An arginine sits at the middle of this site on small ribosomal subunit protein uS4, on a helix crowded with positive charge and next to a short hydrophobic loop. Against it lies a 68-residue minibinder made of two glutamate-rich helices. All the structures and changes in binding described here are computed predictions, with nothing measured at the bench.

Target sequence: MARYIGPKCKLSRREGTDLQLKSGVKPFDVKTKKHAKAPGQHGQARGKQSEYSLQLREKQKVRRMYGVLERQFSNYYKEAARVKGATGENLLKLLESRLDNVVYRMGFGSTRAEARQLVSHRSITLNGRRVNIASIQVKAGDVIAVHEGAKQQLRIKNAIELAAQRGIPAWMDVDHSKLEGTFKAAPDRSDLPAEINESLIVELYSK

Starting binder: QEEESEEELEELRLEIEAELMEIEDEGDELFIELYESGHPEETERAYRRFERISFELEEEIEEYFEEQ

Predicted structure:
């Protein structure tokens, strides 16, 4: 699904080009954009990245990666902090156990967004039953499969080809000829990308 | 017919969720700007308020689609 529509263009604000220090206006007011968020312009202030910005950007990165909105993400943090174990690792396990993510990891969708769409359109079965809720927490032993009526979709065949390049995660067993897989367990931290710094996210929420 | 209506509702749900993701990301960028402009306490208060509003909105959207 392309994110073509959005408020970005219609909500852009017009901005004056006041020279703020010279005009004496309040500094915060005059930081008006042209407002423009020039694409890719906003951004990376070099030099003065605060610890806060590192923490918030890491949360943003992981939320975008898994496609999870703030309410659910915050609830995952709270549950991760409540249960025994390292909170950051627990958080990642909850995210990895989402049905849409599991469908992606098994190779049935080429992206997590495509996998979520497969779930939403009832193209996926969980233990033999059609489901459409992307946030279902998959448990050890659960069987996830492409529904029989959806197995001929070209996008699924293309996704399987891409998955051959990625490899199948160690915490699942997948049969791509049947388009069926078993979620054996939530992954260990060592199975997940090293570039995720979940400690930054935990620090953000613990303040 | 009913299948088409269900698919249309799910597409609308996905579209709304994508728009919310953009709004939340834009909010995060503004919080970073406010914090780095020297207003950390104001940023914390604004962040908590934004989080609360986002929670309520997401919950109402979820309830709407569950009722369909």
């Amino acid at each position: 699904m392309a994110r073509y529509i959005g408020p970005k263009c219609k909500l852009s604000r017009r901005e004056g080009t006041d020279l703020q220090l010279k005009s004496g206006v309040k500094p915060f007011d005059v930081k008006t954009k042209k407002h423009a968020k020039a694409p890719g312009q906003h951004g990376q202030a070099r030099g003065k990245q605060s610890e806060y910005s590192l923490q918030l950007r890491e949360k943003q990165k992981v939320r975008r990666m898994y496609g999870v909105l703030e309410r659910q993400f915050s609830n995952y943090y709270k549950e991760a902090a409540r249960v025994k174990g390292a909170t950051g690792e627990n958080l990642l396990k909850l995210l990895e156990s989402r049905l849409d993510n599991v469908v992606y990891r098994m190779g049935f969708g080429s992206t997590r967004a495509e996998a979520r769409q497969l779930v939403s359109h009832r193209s996926i079965t969980l233990n033999g039953r059609r489901v459409n809720i992307a946030s279902i927490q998959v448990k050890a032993g659960d069987v996830i499969a492409v529904h029989e009526g959806a197995k001929q979709q070209l996008r699924i065949k293309n996704a399987i080809e891409l998955a051959a390049q990625r490899g199948i995660p160690a915490w699942m067993d997948v049969d791509h000829s049947k388009l069926e897989g078993t979620f054996k367990a939530a992954p260990d931290r060592s199975d997940l990308p090293a570039e995720i710094n979940e400690s930054l996210i935990v620090e953000l929420y613990s303040k | 017919q009913e299948e088409e209506s269900e698919e249309e509702l799910e597409e609308l749900r996905l579209e709304i969720e994508a728009e919310l993701m953009e709004i939340e990301d834009e909010g995060d960028e503004l919080f970073i700007e406010l914090y780095e402009s020297g207003h950390p306490e104001e940023t914390e208060r604004a962040y908590r308020r934004f989080e609360r509003i986002s929670f309520e909105l997401e919950e109402e959207i979820e309830e709407y689609f569950e009722e369909q």

That arginine is target Arg63, which starts out in salt bridges with Glu24, Asp25 and Asp28 on the binder's first helix. Binder Met21 rests on the target's Gly67–Leu69 loop, and the second helix runs past target Glu70 and Arg71. Each round edits the best design so far, the parent, and is compared with it.

## Round 1: E24Q, D28E, E33A, L57I

This set ranks higher and becomes the parent. Binder Gln24 trades the salt bridge to target Arg63 for a hydrogen bond and still holds the Glu70 backbone. The longer binder Glu28 also gives up Arg63, but keeps target Lys59 and adds a hydrogen bond to Gln60. Binder Ala33 drops a salt bridge to target Lys31, while position 57 stays off the interface. Less negative charge beside target Glu70 may help, though no edit is isolated.

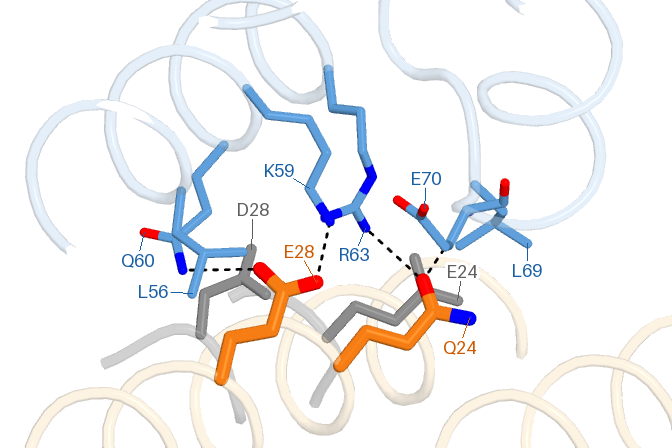
D28E and E24Q near target Lys59, Gln60, Arg63 and Glu70, with old side chains gray, new ones orange and target residues blue. Here and below, any dashes link polar atoms that lie close in one sampled model; some don't hold up in repeat predictions, and the text doesn't count them.

## Round 2: E7Q, E17N, E62W

The result is a large predicted loss. In the parent, these positions meet target His121, Leu69 and Arg71 respectively, the last through a salt bridge that tryptophan cannot form. The variant cannot be placed reliably on the target, so there are no new contacts to interpret.

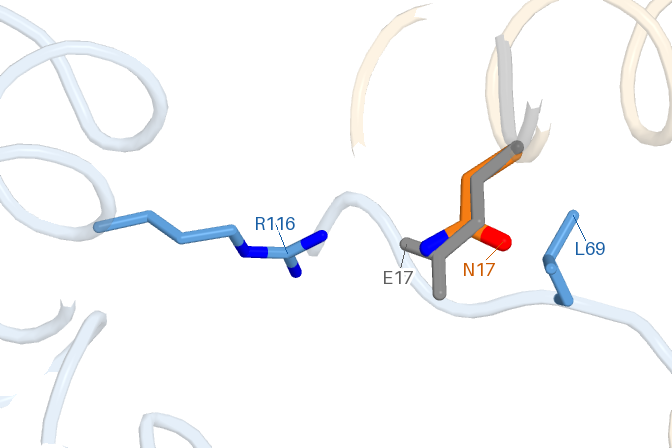
E17N, overlaid on the parent's pose, beside target Leu69 and Arg116.

## Round 3: E17F, E62R

The pair comes out behind in the prediction. Binder Phe17 keeps target Leu69 and reaches Arg116, but binder Arg62 puts a positive charge beside target Arg71, where there was a salt bridge. Repulsion is a plausible cause, although the phenylalanine and a shifted pose could also contribute.

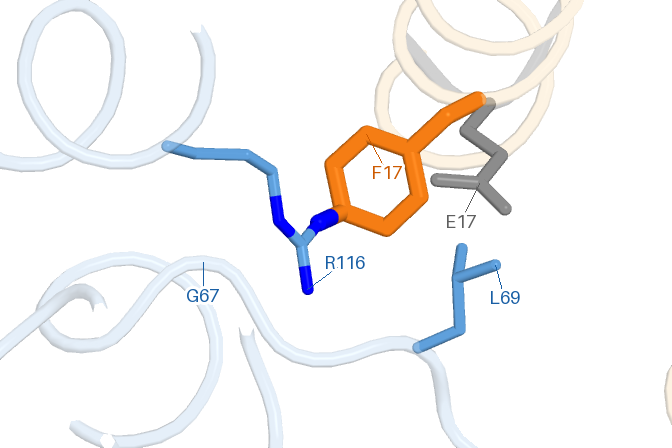
E17F among target Gly67, Leu69 and Arg116.

## Round 4: E22D, E29N, I32K

These edits are predicted to be neutral, and the parent stays. Binder Asp22 preserves the salt bridge to target Arg64, while binder Asn29 exchanges one with target Arg57 for a hydrogen bond to Gln60. Binder Lys32 loses the isoleucine's packing against target Leu56 and Arg57 but hydrogen-bonds to Ser53. The trades may roughly cancel.

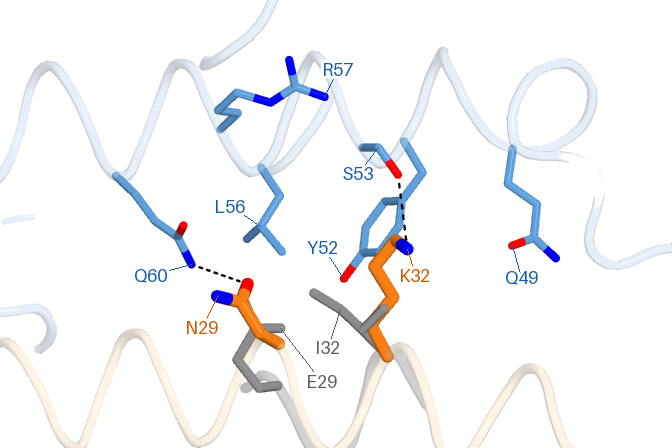
I32K and E29N facing target Tyr52, Ser53, Leu56, Arg57 and Gln60.

## Round 5: E7N, L14Y, E28Y, F31Y

The variant ranks lower. Binder Tyr28 lies against target Gln60 and Glu70 without the glutamate's salt bridge to Lys59. Binder Asn7 only grazes target His121, and binder Tyr14 loses target Gln117. Binder Tyr31 gains packing on target Tyr52 and Leu56, apparently too little to compensate.

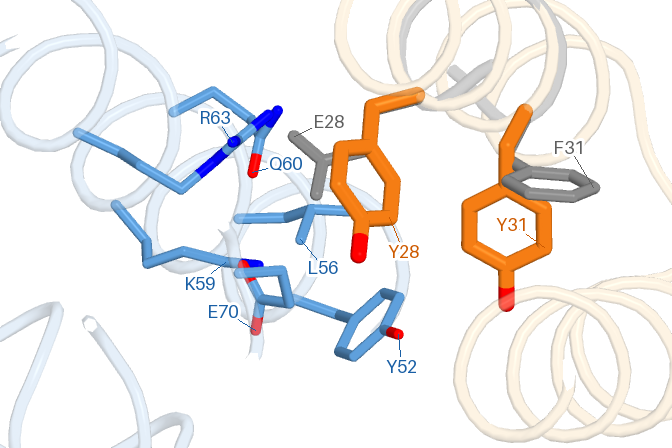
E28Y and F31Y with target Tyr52, Leu56, Lys59, Gln60 and Glu70.

## Round 6: L14F, E22V, E58Q

The predicted effect is strongly negative. Binder Phe14 keeps the leucine's partners, but Val22 cannot pair with target Arg64. On the second helix, Gln58 retains a hydrogen bond to the target Arg71 backbone, yet loses its packing there and its bond to the Glu70 backbone. Removing two acids near arginines may be costly, though neither is tested alone.

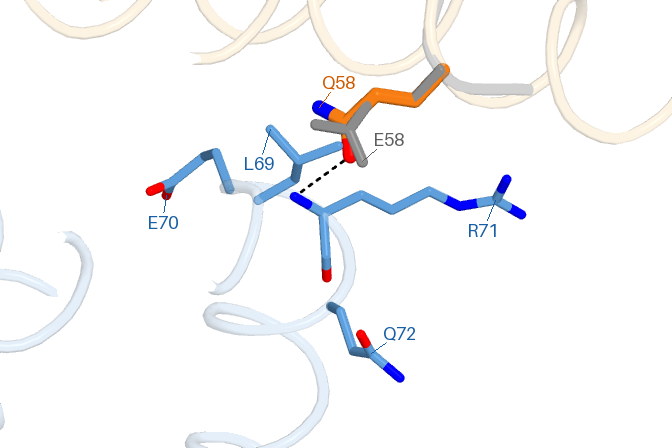
E58Q beside target Leu69, Glu70, Arg71 and Gln72.

## Round 7: Q1M, E7R, L34M

Here there is a predicted gain, and all three edits carry forward. Binder Arg7 rests against target His121 as the glutamate did, and neither methionine makes a lasting contact with the target. The pose moves, but the contacts do not explain the improvement.

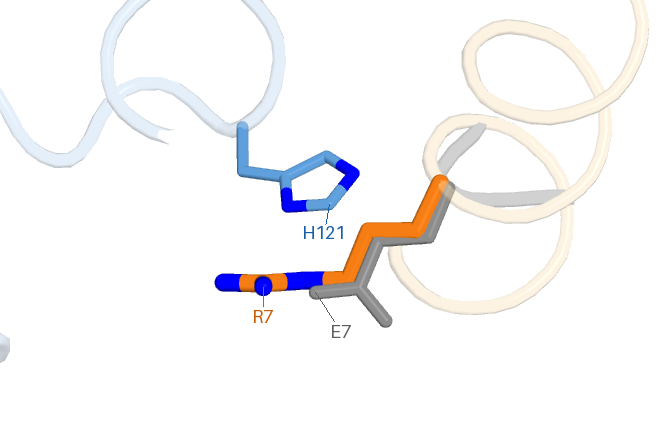
E7R next to target His121.

## Round 8: L14A, D25L

The pair ranks level with the parent and is not kept. Binder Ala14 is too short to retain the packing on target Arg116 and Gln117. Binder Leu25 gives up salt bridges to target Arg63 and Arg64, but stays against Gln60 and hydrogen-bonds to it through its own backbone. Either the lost contacts matter little or the edits offset each other.

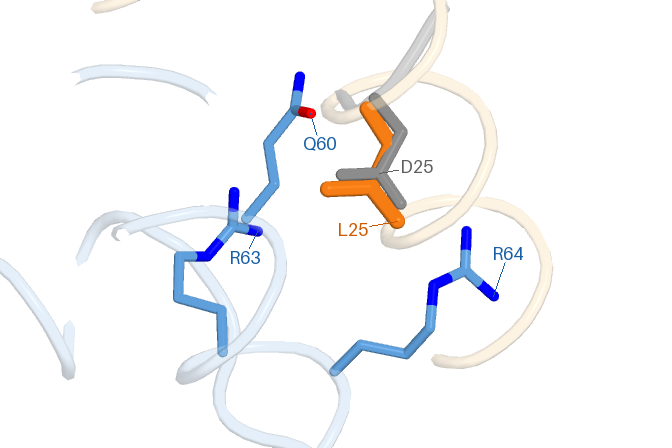
D25L facing target Gln60, Arg63 and Arg64.

## Round 9: E15Q, I23Y, Y35I, E36N

This combination is predicted to be deleterious. At the end of the first helix, Asn36 replaces the glutamate's hydrogen bonds to target Ser50 with bonding to Ser53, while binder Ile35 keeps target Tyr52 and adds Gln49. Binder Tyr23 reaches target Lys26 and Pro27, and position 15 remains out of contact. Losing the hold on Ser50 may outweigh the additions.

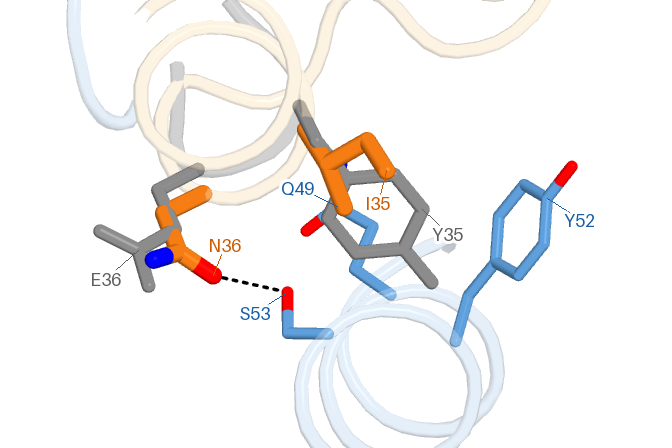
E36N and Y35I near target Gln49, Tyr52 and Ser53.

## Round 10: E6A, L14M, L20F, E29I

The design falls far behind in the prediction. Binder Ala6 and Ile29 lose salt bridges to target Arg122 and Arg57 respectively. Binder Met14 adds target Ala113, but binder Phe20 only brushes target Leu69. As the pose shifts, binder Gln24 also lets go of target Arg63 and Glu70, so the damage seems to spread beyond the edited positions.

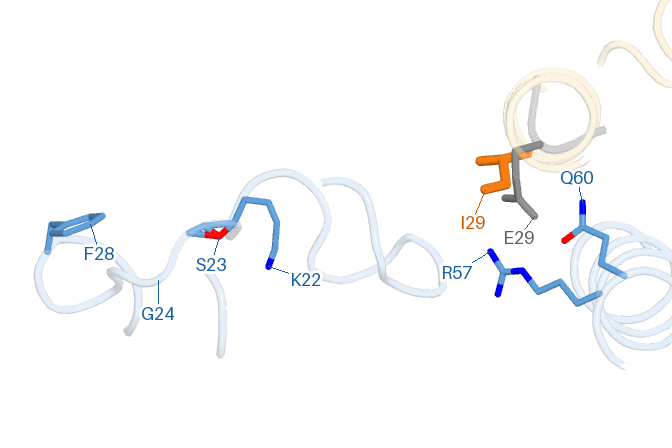
E29I with target Phe28, Arg57 and Gln60.

## Round 11: E10D, I16M, E19V, E59T

The prediction is essentially unchanged, so the parent stands. Binder Asp10 gains a salt bridge to target Arg122, while binder Val19 loses one to target Arg14. Binder Thr59 holds target Arg71 by a hydrogen bond instead of a charge pair, and position 16 has no stable partner either way. Gains and losses plausibly balance.

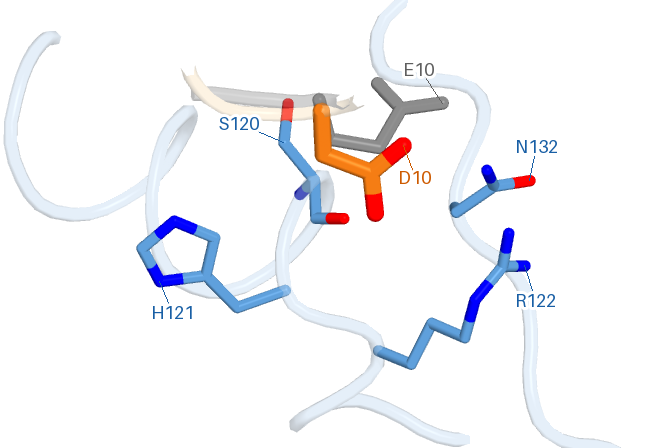
E10D beside target Ser120, His121 and Arg122.

## Round 12: D25N, E29N, A33Q, Y35M

These edits bring a predicted loss. Binder Asn25 and Asn29 offer hydrogen bonds but no salt bridges to target Arg57, Arg63 or Arg64. Binder Gln33 stays free, and Met35 keeps target Tyr52 while adding Gln49 and Leu56. Both acids were removed in earlier neutral rounds, so the cause may be their joint removal, or the shift that takes binder Ile32 off target Tyr52 and Ser53.

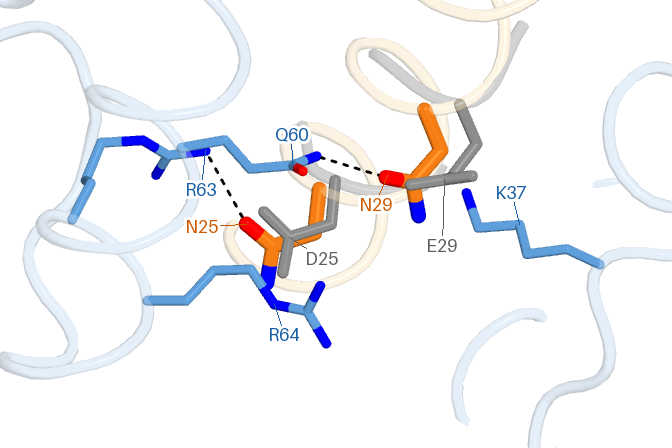
D25N and E29N near target Gln60, Arg63 and Arg64.

## Round 13: E22L, E26D, F31Y, E62Q

The set ranks lower than the parent. Binder Leu22 leaves behind a like-charge encounter with target Asp18 and packs against Arg14, which also pairs with binder Asp26. Binder positions 31 and 62 make only glancing contact before and after. Since these changes look harmless, the cost may lie elsewhere: binder Leu14, Met21 and Ile32 lose target Arg116, Val68 and Ser53 respectively.

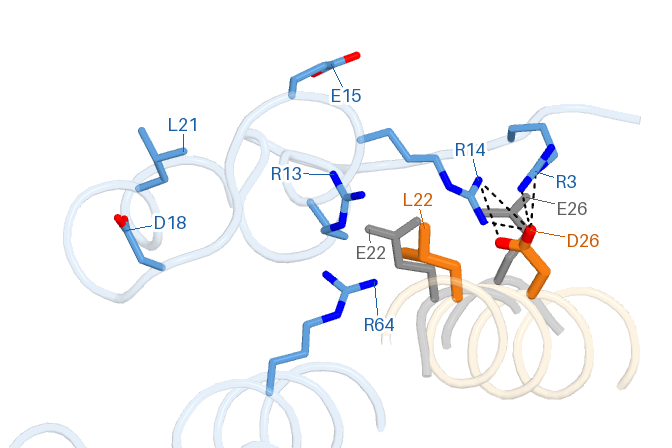
E22L and E26D with target Arg3, Arg14 and Asp18.

## Round 14: E11D, D25L

The predicted effect is positive, making this the new parent. Binder Asp11 hydrogen-bonds to target Gln117 and His121, where the longer glutamate had no stable partner. Binder Leu25 again sheds its arginine salt bridges and sits on target Gln60. D25L was neutral alongside L14A, which suggests that the difference comes from gaining Asp11, keeping Leu14, or both.

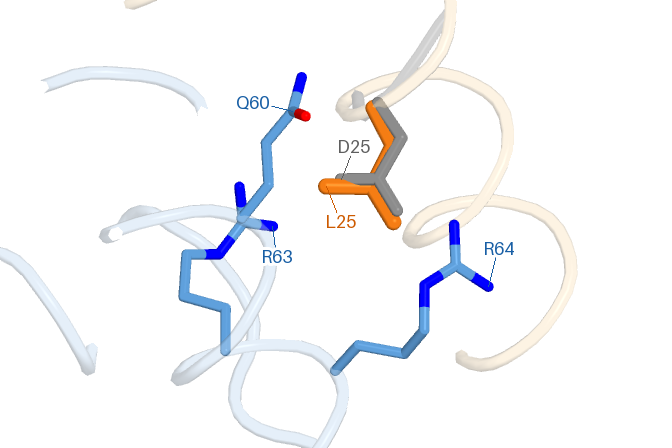
D25L alongside target Gln60, Arg63 and Arg64.

## Round 15: I16V, F50Y

There is no clear predicted change, and neither edit is kept. Neither position, one on each binder helix, engages the target consistently before or after. The pose shifts and some polar contacts go, including binder Glu28's salt bridge to target Lys59, while binder Glu36 gains packing on target Ser50.

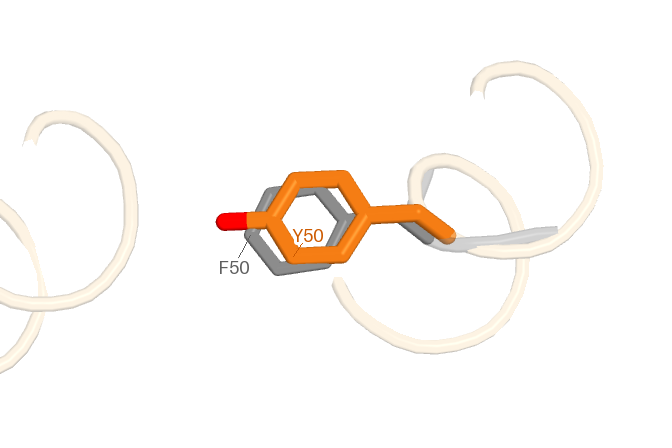
F50Y, with no target residue near enough to be drawn.

## Round 16: G27A, F31L, E44D, F50Y

This variant comes out ahead in the prediction and takes over as parent. Binder Ala27 and Tyr50 both meet target Leu19, with the tyrosine also against Glu70. Binder Leu31 settles on target Val25, whereas the phenylalanine only skimmed Tyr52, and binder Asp44 stays out of contact.

In the shifted pose, binder Leu12, Ile23 and Leu30 also reach target Lys8, Gly16 and Gln20. F50Y found no partner in the previous round, so its packing probably depends on the accompanying edits. Alanine may also stiffen the helix relative to glycine.

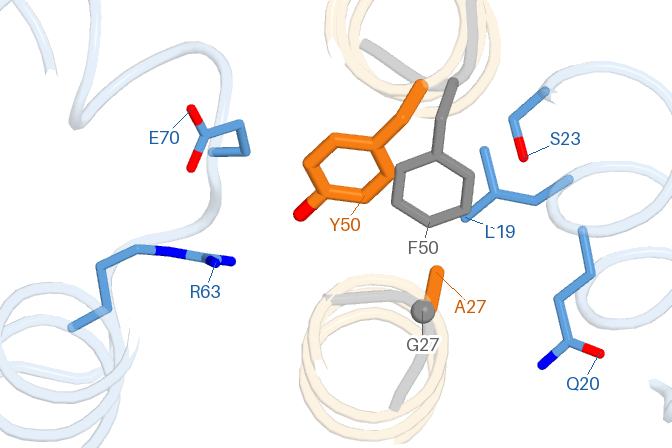
F50Y and G27A near target Leu19, Gln20, Ser23 and Glu70.

## Round 17: L20F, H39F

The pair is predicted to be neutral and is not adopted. Binder Phe20 keeps target Leu69 and extends to Glu15 and Leu19. In the binder's loop, Phe39 lies on target Phe28 just as histidine did. The added packing may be offset by binder Ser37 leaving target Phe28 and binder Arg49 losing the target Lys22 backbone.

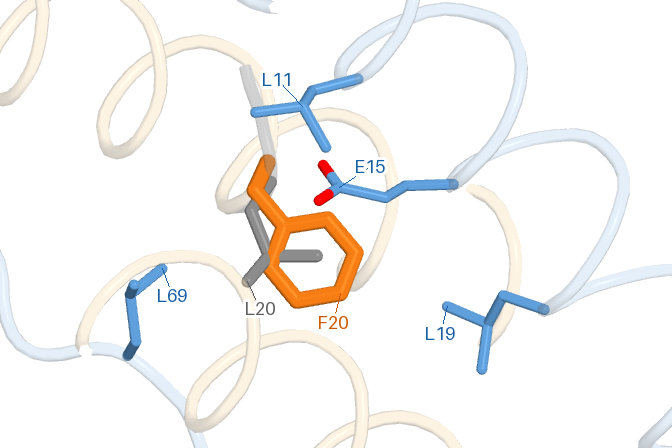
L20F among target Leu11, Glu15, Leu19 and Leu69.

## What this target wants

The best design is the one from round 16, which ranks far higher than the start in the prediction and carries the edits of rounds 1, 7, 14 and 16.

Final binder: MEEESERELEDLRLEIEAELMEIQLEAEELLIAMYESGHPEETDRAYRRYERISFEIEEEIEEYFEEQ

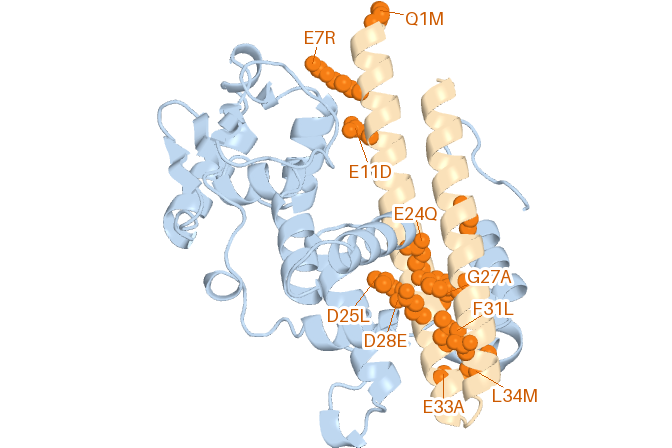
The final complex, with the target pale blue, the binder pale orange and side chains that differ from the start as orange spheres.

The predictions favor a hydrophobic strip on the binder's first helix: Leu20 and Met21 on target Leu69, and Ile32 against target Tyr52 and Leu56. They also favor covering the target's N-terminal patch of Leu19, Val25 and Phe28, here with a small Ala27, nonpolar Leu30, Leu31 and Met34, and an aromatic Tyr50. Because the edits came in groups, these preferences are inferences.

Around that packing, the favored design places acids by the target's basic residues: binder Glu22 at Arg64, Glu28 at Lys59 and Arg63, Glu29 at Arg57, and Glu58, Glu59 and Glu62 around Arg71. Hydrogen bonds run from binder Asp11 to target Gln117 and His121, from Gln24 to target Arg63 and the Glu70 backbone, and from Glu36 to target Ser50. The central arginine does not appear to need a full ring of acids, since glutamine and leucine serve at binder positions 24 and 25.

The predictions disfavor sets that enlarge binder Leu14, put tyrosine at 28 or 31, replace Glu17 or Tyr35, or remove the acid at 58 or 62. They also give little reason to chase an extra contact if it pulls the first helix away from the packing it already has.